The target is NADH-quinone oxidoreductase subunit E 2 from Rhizobium meliloti.

Target sequence: MTMREEIEAAAARYPDRRSAIMPALMIAQKEHGHLPGPVLEEVAQILGVERVWVYELATFYTLFHTEPIGRFHLQLCDNVSCMLCGSEALLTHLETTLGIRKGETTPDGAFTLSTVECLGACEMAPVMQVGDDYHGNLDAARLDALLESFRAAERVTSVERAAAAPGE

Starting minibinder: GGSMEDIFKKMRELSRKKKENLEREYEEIKEFLKSGKLSKRQYREAMRRLKRKVREHLYMLEFYFPGDEDMEEIIEDLKELLKKI

This is the structural model for those sequences.
Amino acid sequence: MTMREEIEAAAARYPDRRSAIMPALMIAQKEHGHLPGPVLEEVAQILGVERVWVYELATFYTLFHTEPIGRFHLQLCDNVSCMLCGSEALLTHLETTLGIRKGETTPDGAFTLSTVECLGACEMAPVMQVGDDYHGNLDAARLDALLESFRAAERVTSVERAAAAPGE
Amino acid sequence: GGSMEDIFKKMRELSRKKKENLEREYEEIKEFLKSGKLSKRQYREAMRRLKRKVREHLYMLEFYFPGDEDMEEIIEDLKELLKKI
Repeated sequence: MTMREEIEAAAARYPDRRSAIMPALMIAQKEHGHLPGPVLEEVAQILGVERVWVYELATFYTLFHTEPIGRFHLQLCDNVSCMLCGSEALLTHLETTLGIRKGETTPDGAFTLSTVECLGACEMAPVMQVGDDYHGNLDAARLDALLESFRAAERVTSVERAAAAPGE
Repeated sequence: GGSMEDIFKKMRELSRKKKENLEREYEEIKEFLKSGKLSKRQYREAMRRLKRKVREHLYMLEFYFPGDEDMEEIIEDLKELLKKI
């Protein structure tokens, strides 16, 4: 089924097409990997709903990515336990160091910065998830070291990929 | 591949999990006050922040899912939580 056909099938399950926005965004993100403006506009057009409603849902739920996700998706916990341990200052530090705001990706495509409500790791606060890994007891120095380690790993992976393509 | 049923199941799970996280945060704030990890001022601010998050989730569910049976259950739980805050 095409994306349009899937969205229409989802919409048919609801008396009000506003209720289909959330599943439509899930369908669209599965197809495109993220939800850039043109895709959000297409969802609104298919459903016949207000564009602002689609944008509201796409920006409210952390599941949805309106920007391409960088190689390292930094998800800083903003729950009460992390807030008590200084997560707000760490968010500011990351924004300053990376030169981006929450929800954005660095120009080189390496880092996407976001916040999440609960990681279930309150004893490690302040904590950040990157992929499947949790990084706890964070401060600014540990964050800087962590970012450098990701860049170093990226360089190693590039060298390994080049070496693994010998059939030239 | 991912069937339409998987998408609707994931949608409902996401909404329920978000509610559960808010309920958990409520209990954590109460426990932190009881254990002395929060001052009274910090407690009030944490509860004010939580109340805003509960109201936002409630708005999203009520506006986008009118009459949805599964979402109505979550909406009622959020209203009960809001009364406690």

All structures and effects on binding described here are computational predictions, not measurements.

The first candidate puts isoleucine in place of the binder's Asn21 and leucine in place of its Tyr64, and is predicted to be harmless. Leu64 still touches target Ile21 and Leu57 but loses the tyrosine's hydrogen bonds to target Trp53 and Glu56. Ile21 settles against target Glu117 and Leu119, where asparagine made little contact. Gain and loss may cancel, and the starting sequence remains the working design.

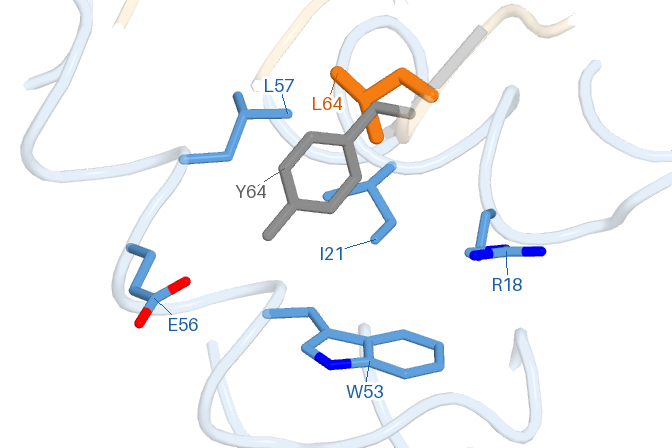
Leucine (orange) in place of binder Tyr64 (gray), with target Ile21, Trp53, Glu56 and Leu57 (blue). In every panel, a dashed line is a polar contact in that particular model; a bond that most other predictions lack is treated as absent in the text.

Lysine in place of Met4, leucine in place of Arg24 and lysine in place of Arg49 are together predicted to be harmful. Met4 lies against target Glu6, Ala10 and Ile27, whereas the charged lysine only grazes the surface. Leu24 reaches target Gly120, and Lys49 finds no lasting partner. Lost packing near the binder's N-terminus is a plausible cause, and none of the three is kept.

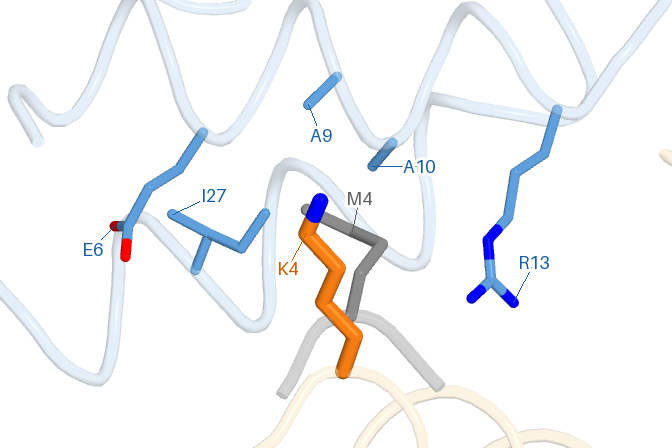
Lysine in place of binder Met4, with target Glu6, Ala10 and Ile27.

Isoleucine in place of both Leu14 and Leu38 is predicted to be helpful. Ile14 retains target Met22 and Leu63 and adds Tyr61, while Ile38 meets target Leu84 as before. Branching nearer the backbone may suit the hydrophobic patch around binder position 14, although neither substitution is tested alone. Both enter the working design.

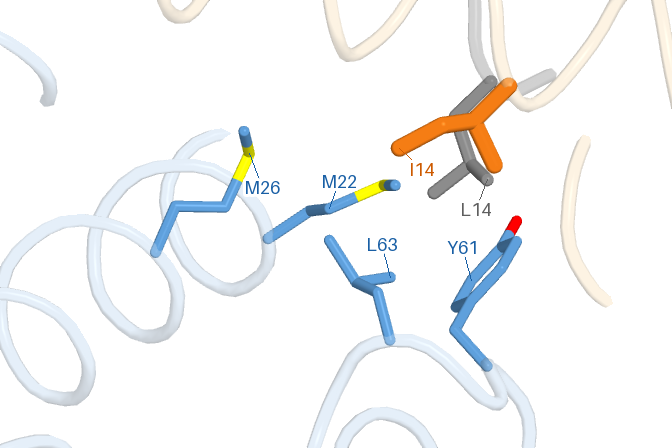
Isoleucine in place of binder Leu14, with target Met22, Tyr61 and Leu63.

The next candidate has glutamate in place of Phe8, isoleucine in place of Met11 and arginine in place of Glu28. It is predicted to be helpful. Glu8 exchanges aromatic packing for a salt bridge with target Arg13 and a hydrogen bond to target Tyr14, partners well suited to a carboxylate. Ile11 covers target Met26 as well as Met22 and Pro23. Arg28 rests on target Ser81 without the glutamate's hydrogen bond. The credit cannot be divided, and all three are carried forward.

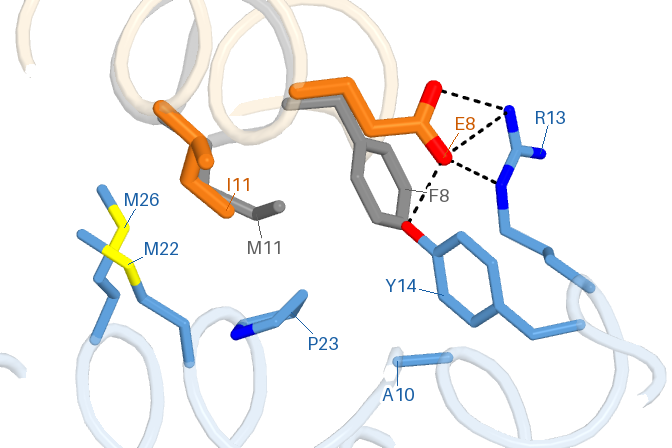
Glutamate in place of binder Phe8 and isoleucine in place of Met11, with target Arg13, Tyr14, Met22 and Met26.

A candidate with glutamate in place of Arg24, arginine in place of Glu25 and aspartate in place of Phe32 is predicted to be harmful. Glu24 gains contact with target Gly120. Arg25 pairs with target Glu117 but gives up hydrogen bonds to the target backbone at Val80 and Ser81. Asp32 hydrogen-bonds to target Ser81, yet loses the ring's packing against target Leu84 and Cys85. Either loss could outweigh the new contacts, and the working design stands.

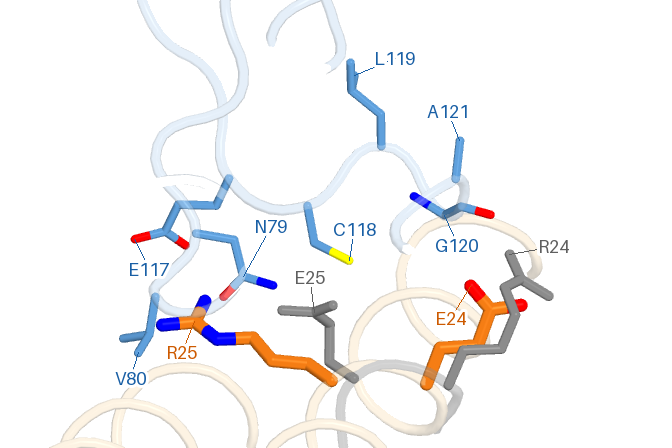
Arginine in place of binder Glu25 and glutamate in place of Arg24, with target Asn79, Val80, Glu117 and Gly120.

Tryptophan in place of Gly2, valine in place of Ile11, leucine in place of Glu25 and lysine in place of Pro66 are predicted to be very harmful as a set. Trp2 leans on target Lys30, but the smaller Val11 no longer reaches target Met26, and Lys66 loses the proline's contact with target Asp16. Leu25 has no polar group to maintain the glutamate's hydrogen bonds. These losses probably add up, and the set is dropped.

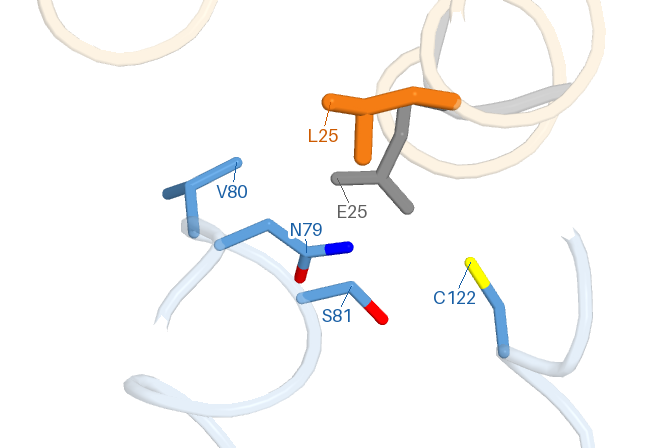
Leucine in place of binder Glu25, with target Asn79, Val80 and Ser81.

Another candidate combines aspartate in place of Glu8, tryptophan in place of both Ile14 and Lys37, and phenylalanine in place of Ile38. It is predicted to be very harmful. Asp8 preserves the glutamate's polar contacts, and Trp37, like the lysine, hardly meets the target. Trp14 trades target Met22 for Thr62, while Phe38 shifts from target Leu84 to Val80. Bulky rings may fit poorly where the isoleucines sit, though the contacts do not single out a cause. Nothing is retained.

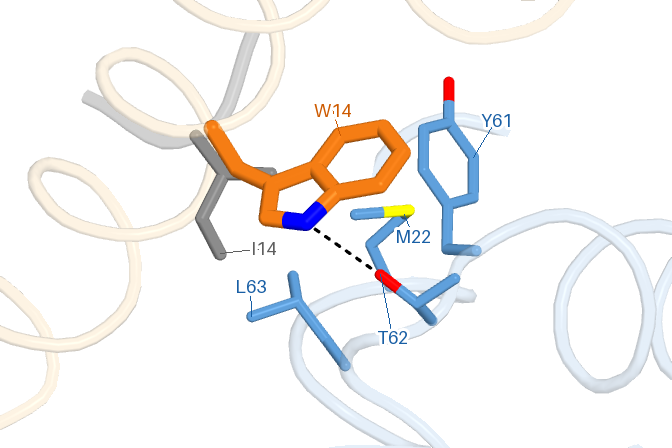
Tryptophan in place of binder Ile14, with target Met22, Tyr61, Thr62 and Leu63.

Putting arginine in place of Glu25, glutamate in place of Phe63 and alanine in place of Pro66 is predicted to be very harmful. Arg25 again turns to target Glu117 at the expense of Val80 and Ser81. In the binder's second helix, Glu63 forms a salt bridge with target Arg18 but sacrifices aromatic packing there and on target Trp53. Ala66 lets go of target Asp16. New charge pairs appear to be poor compensation, and the working design is unchanged.

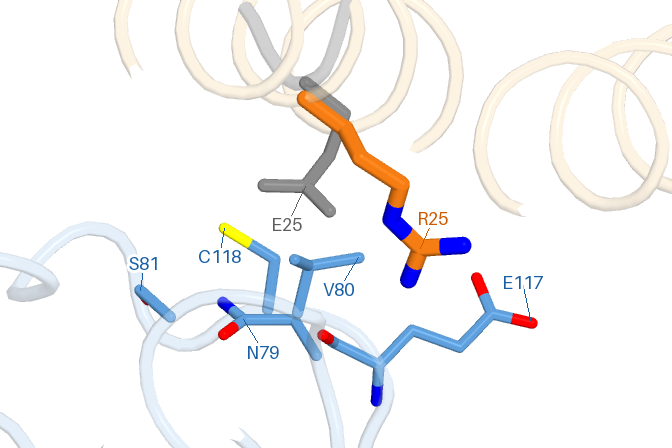
Arginine in place of binder Glu25, with target Val80, Ser81 and Glu117.

Tyrosine in place of both Met4 and Arg49, with leucine in place of Arg28, is predicted to be harmful. Tyr4 leaves target Pro23 but hydrogen-bonds to the backbone of target Glu6, and Leu28 stays on target Ser81. Tyr49 adds contact with target Val80 while forfeiting a salt bridge to target Glu88. Binder Asn21 also loses its hydrogen bond to target Asn79. These mixed changes leave the cause unclear, and the candidate is set aside.

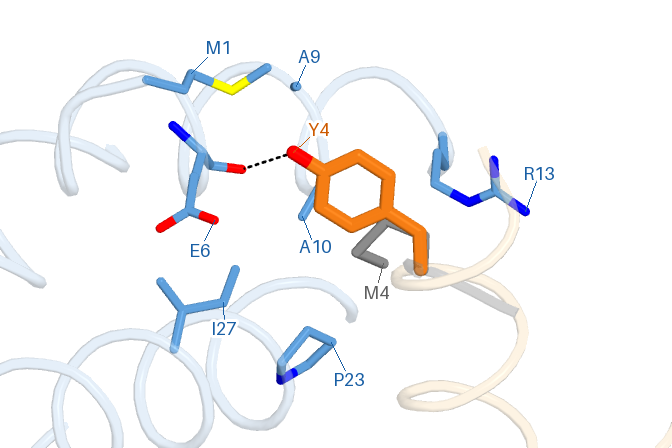
Tyrosine in place of binder Met4, with target Glu6, Ala10, Arg13 and Pro23.

Tyrosine in place of Met4 returns, now with tyrosine in place of Lys18 and valine in place of Arg24, and the combination is predicted to be harmless. Tyr4 repeats its contacts, so it is probably not the sole cause of the preceding result. Tyr18 swaps a salt bridge with target Glu117 for hydrogen bonds to target Thr62, and Val24 picks up target Leu119. The exchange seems even and is not adopted.

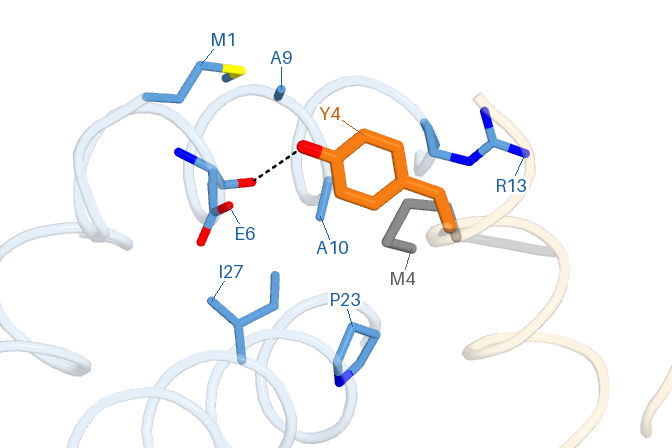
Tyrosine in place of binder Met4, with target Glu6, Ala9, Ala10 and Arg13.

Next come phenylalanine in place of Glu8 and glutamate in place of both Ile11 and Arg24, a set predicted to be harmful. Phe8 replaces polar bonds with packing, and Glu24 makes no stable contact. Glu11 hydrogen-bonds to target Tyr14 but withdraws from target Pro23 and Met26. A charge is probably ill suited to this nonpolar patch, and the candidate is discarded.

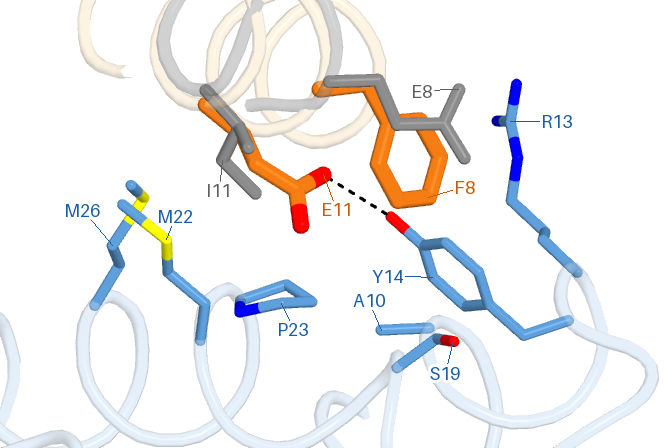
Glutamate in place of binder Ile11 and phenylalanine in place of Glu8, with target Tyr14, Met22, Pro23 and Met26.

With tyrosine in place of Asn21, tryptophan in place of His57 and isoleucine in place of Met60, the change is predicted to be harmful. Trp57 and Ile60 keep their predecessors' partners and both add target Tyr61. Tyr21 gains packing but loses the hydrogen bond to target Asn79. Nearby, binder Ile14 and Lys18 part from target Leu63 and Tyr61, respectively, suggesting that the new side chains displace existing contacts. The working design stays.

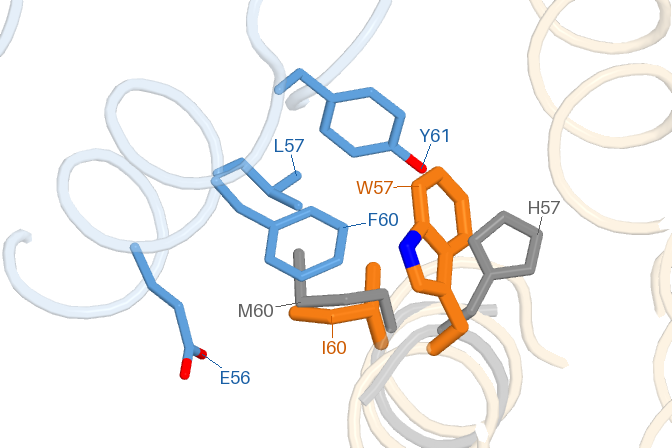
Isoleucine in place of binder Met60 and tryptophan in place of His57, with target Glu56, Leu57, Phe60 and Tyr61.

Asparagine in place of Ser15 and tryptophan in place of Phe65 are predicted to be harmless. Asn15 hydrogen-bonds to target Tyr61, where serine had no regular partner. In the loop after the binder's second helix, Trp65 extends from target Met22 to Ser19 and Tyr61. The added contacts bring no clear predicted advantage, and the pair is not adopted.

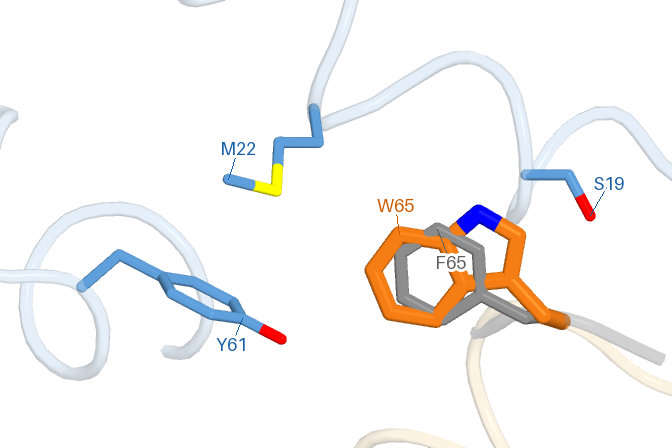
Tryptophan in place of binder Phe65, with target Ser19, Met22 and Tyr61.

A candidate carrying phenylalanine in place of Glu8, alanine in place of Ile11, valine in place of Arg12 and glutamate in place of Lys40 is predicted to be harmful. Binder positions 12 and 40 have no lasting target contact before or after. The likelier causes are the lost polar bonds to target Arg13 and Tyr14 and the short Ala11, which reaches only target Met22. None is kept.

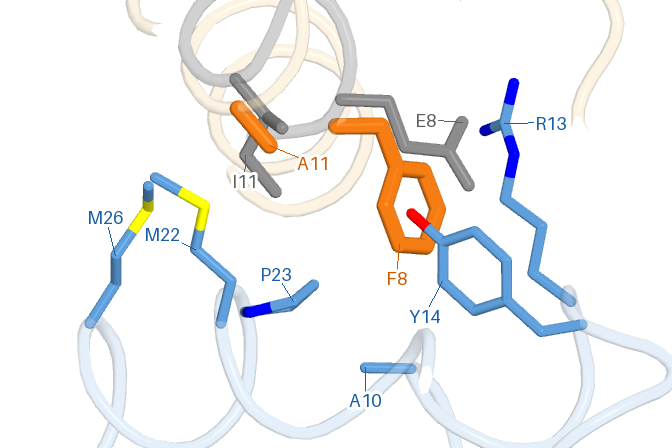
Phenylalanine in place of binder Glu8 and alanine in place of Ile11, with target Arg13, Tyr14, Met22 and Met26.

Asparagine in place of Ser15 and tryptophan in place of Phe65 reappear alongside isoleucine in place of Arg49 and arginine in place of Lys53. This candidate is predicted to be helpful. Asn15 and Trp65 repeat their earlier contacts. Ile49 leaves target Met83 and Glu88 for the nonpolar Val80. Arg53 keeps the lysine's contacts with target Val80 and Glu117 and adds a hydrogen bond to the backbone of target Asp78. Because the first pair is neutral alone, the gain seems to require Ile49, Arg53 or both. All four join the working design.

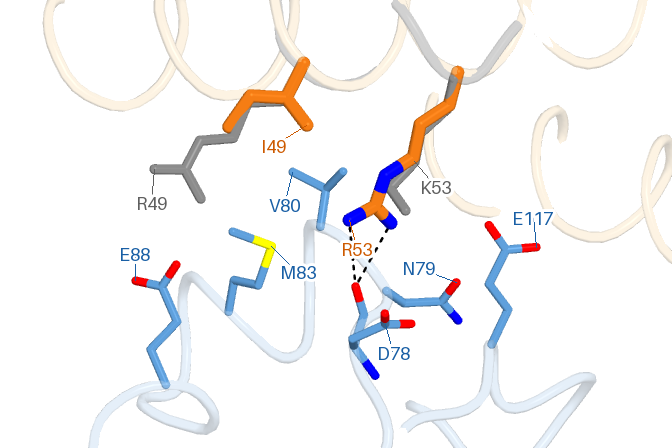
Arginine in place of binder Lys53 and isoleucine in place of Arg49, with target Asp78, Val80, Glu88 and Glu117.

This working design is the best overall, with a confidently modelled interface that is predicted to be far better than the starting one.

Final sequence: GGSMEDIEKKIREINRKKKENLEREYERIKEFLKSGKISKRQYREAMRILKRRVREHLYMLEFYWPGDEDMEEIIEDLKELLKKI

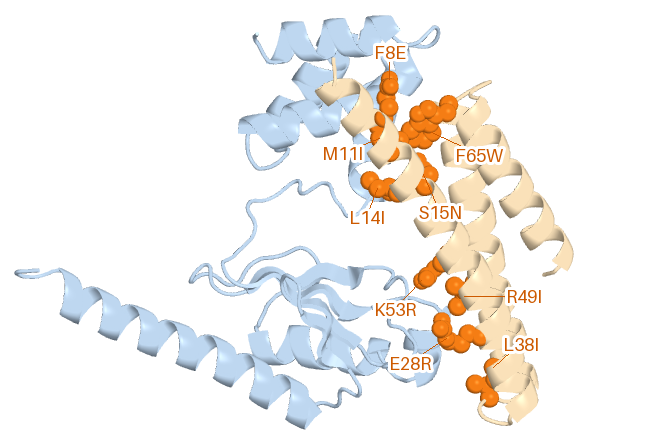
The final complex, with the target pale blue, the binder pale orange and side chains that differ from the start as orange spheres.

The predictions favor a binder whose first helix lays medium-sized hydrophobic side chains, Ile11 and Ile14, across target Met22, Pro23, Met26, Tyr61 and Leu63. Polar anchors flank them: Glu8 pairs with target Arg13 and Tyr14, Asn21 with target Asn79, and Glu25 with the target backbone at Val80 and Ser81. Binder Phe32, Ile38 and Ile49 supply nonpolar cover around target Val80 and Leu84, while Arg53 bridges target Asp78 and Glu117. Binder Met60 and the aromatics at 63 to 65 cover the region around target Trp53, Leu57 and Met22, although leucine at 64 is tolerated in one combination.

Since substitutions come in groups, preferences at single positions remain inferences. The predictions disfavor candidates with a smaller or charged residue at binder position 11, lysine at 4, bulky rings at 14 and 38, acids in place of Phe32 or Phe63, or the tested replacements for Glu25 and Pro66. They often favor keeping established packing and hydrogen bonds over trading them for a new salt bridge or a larger side chain.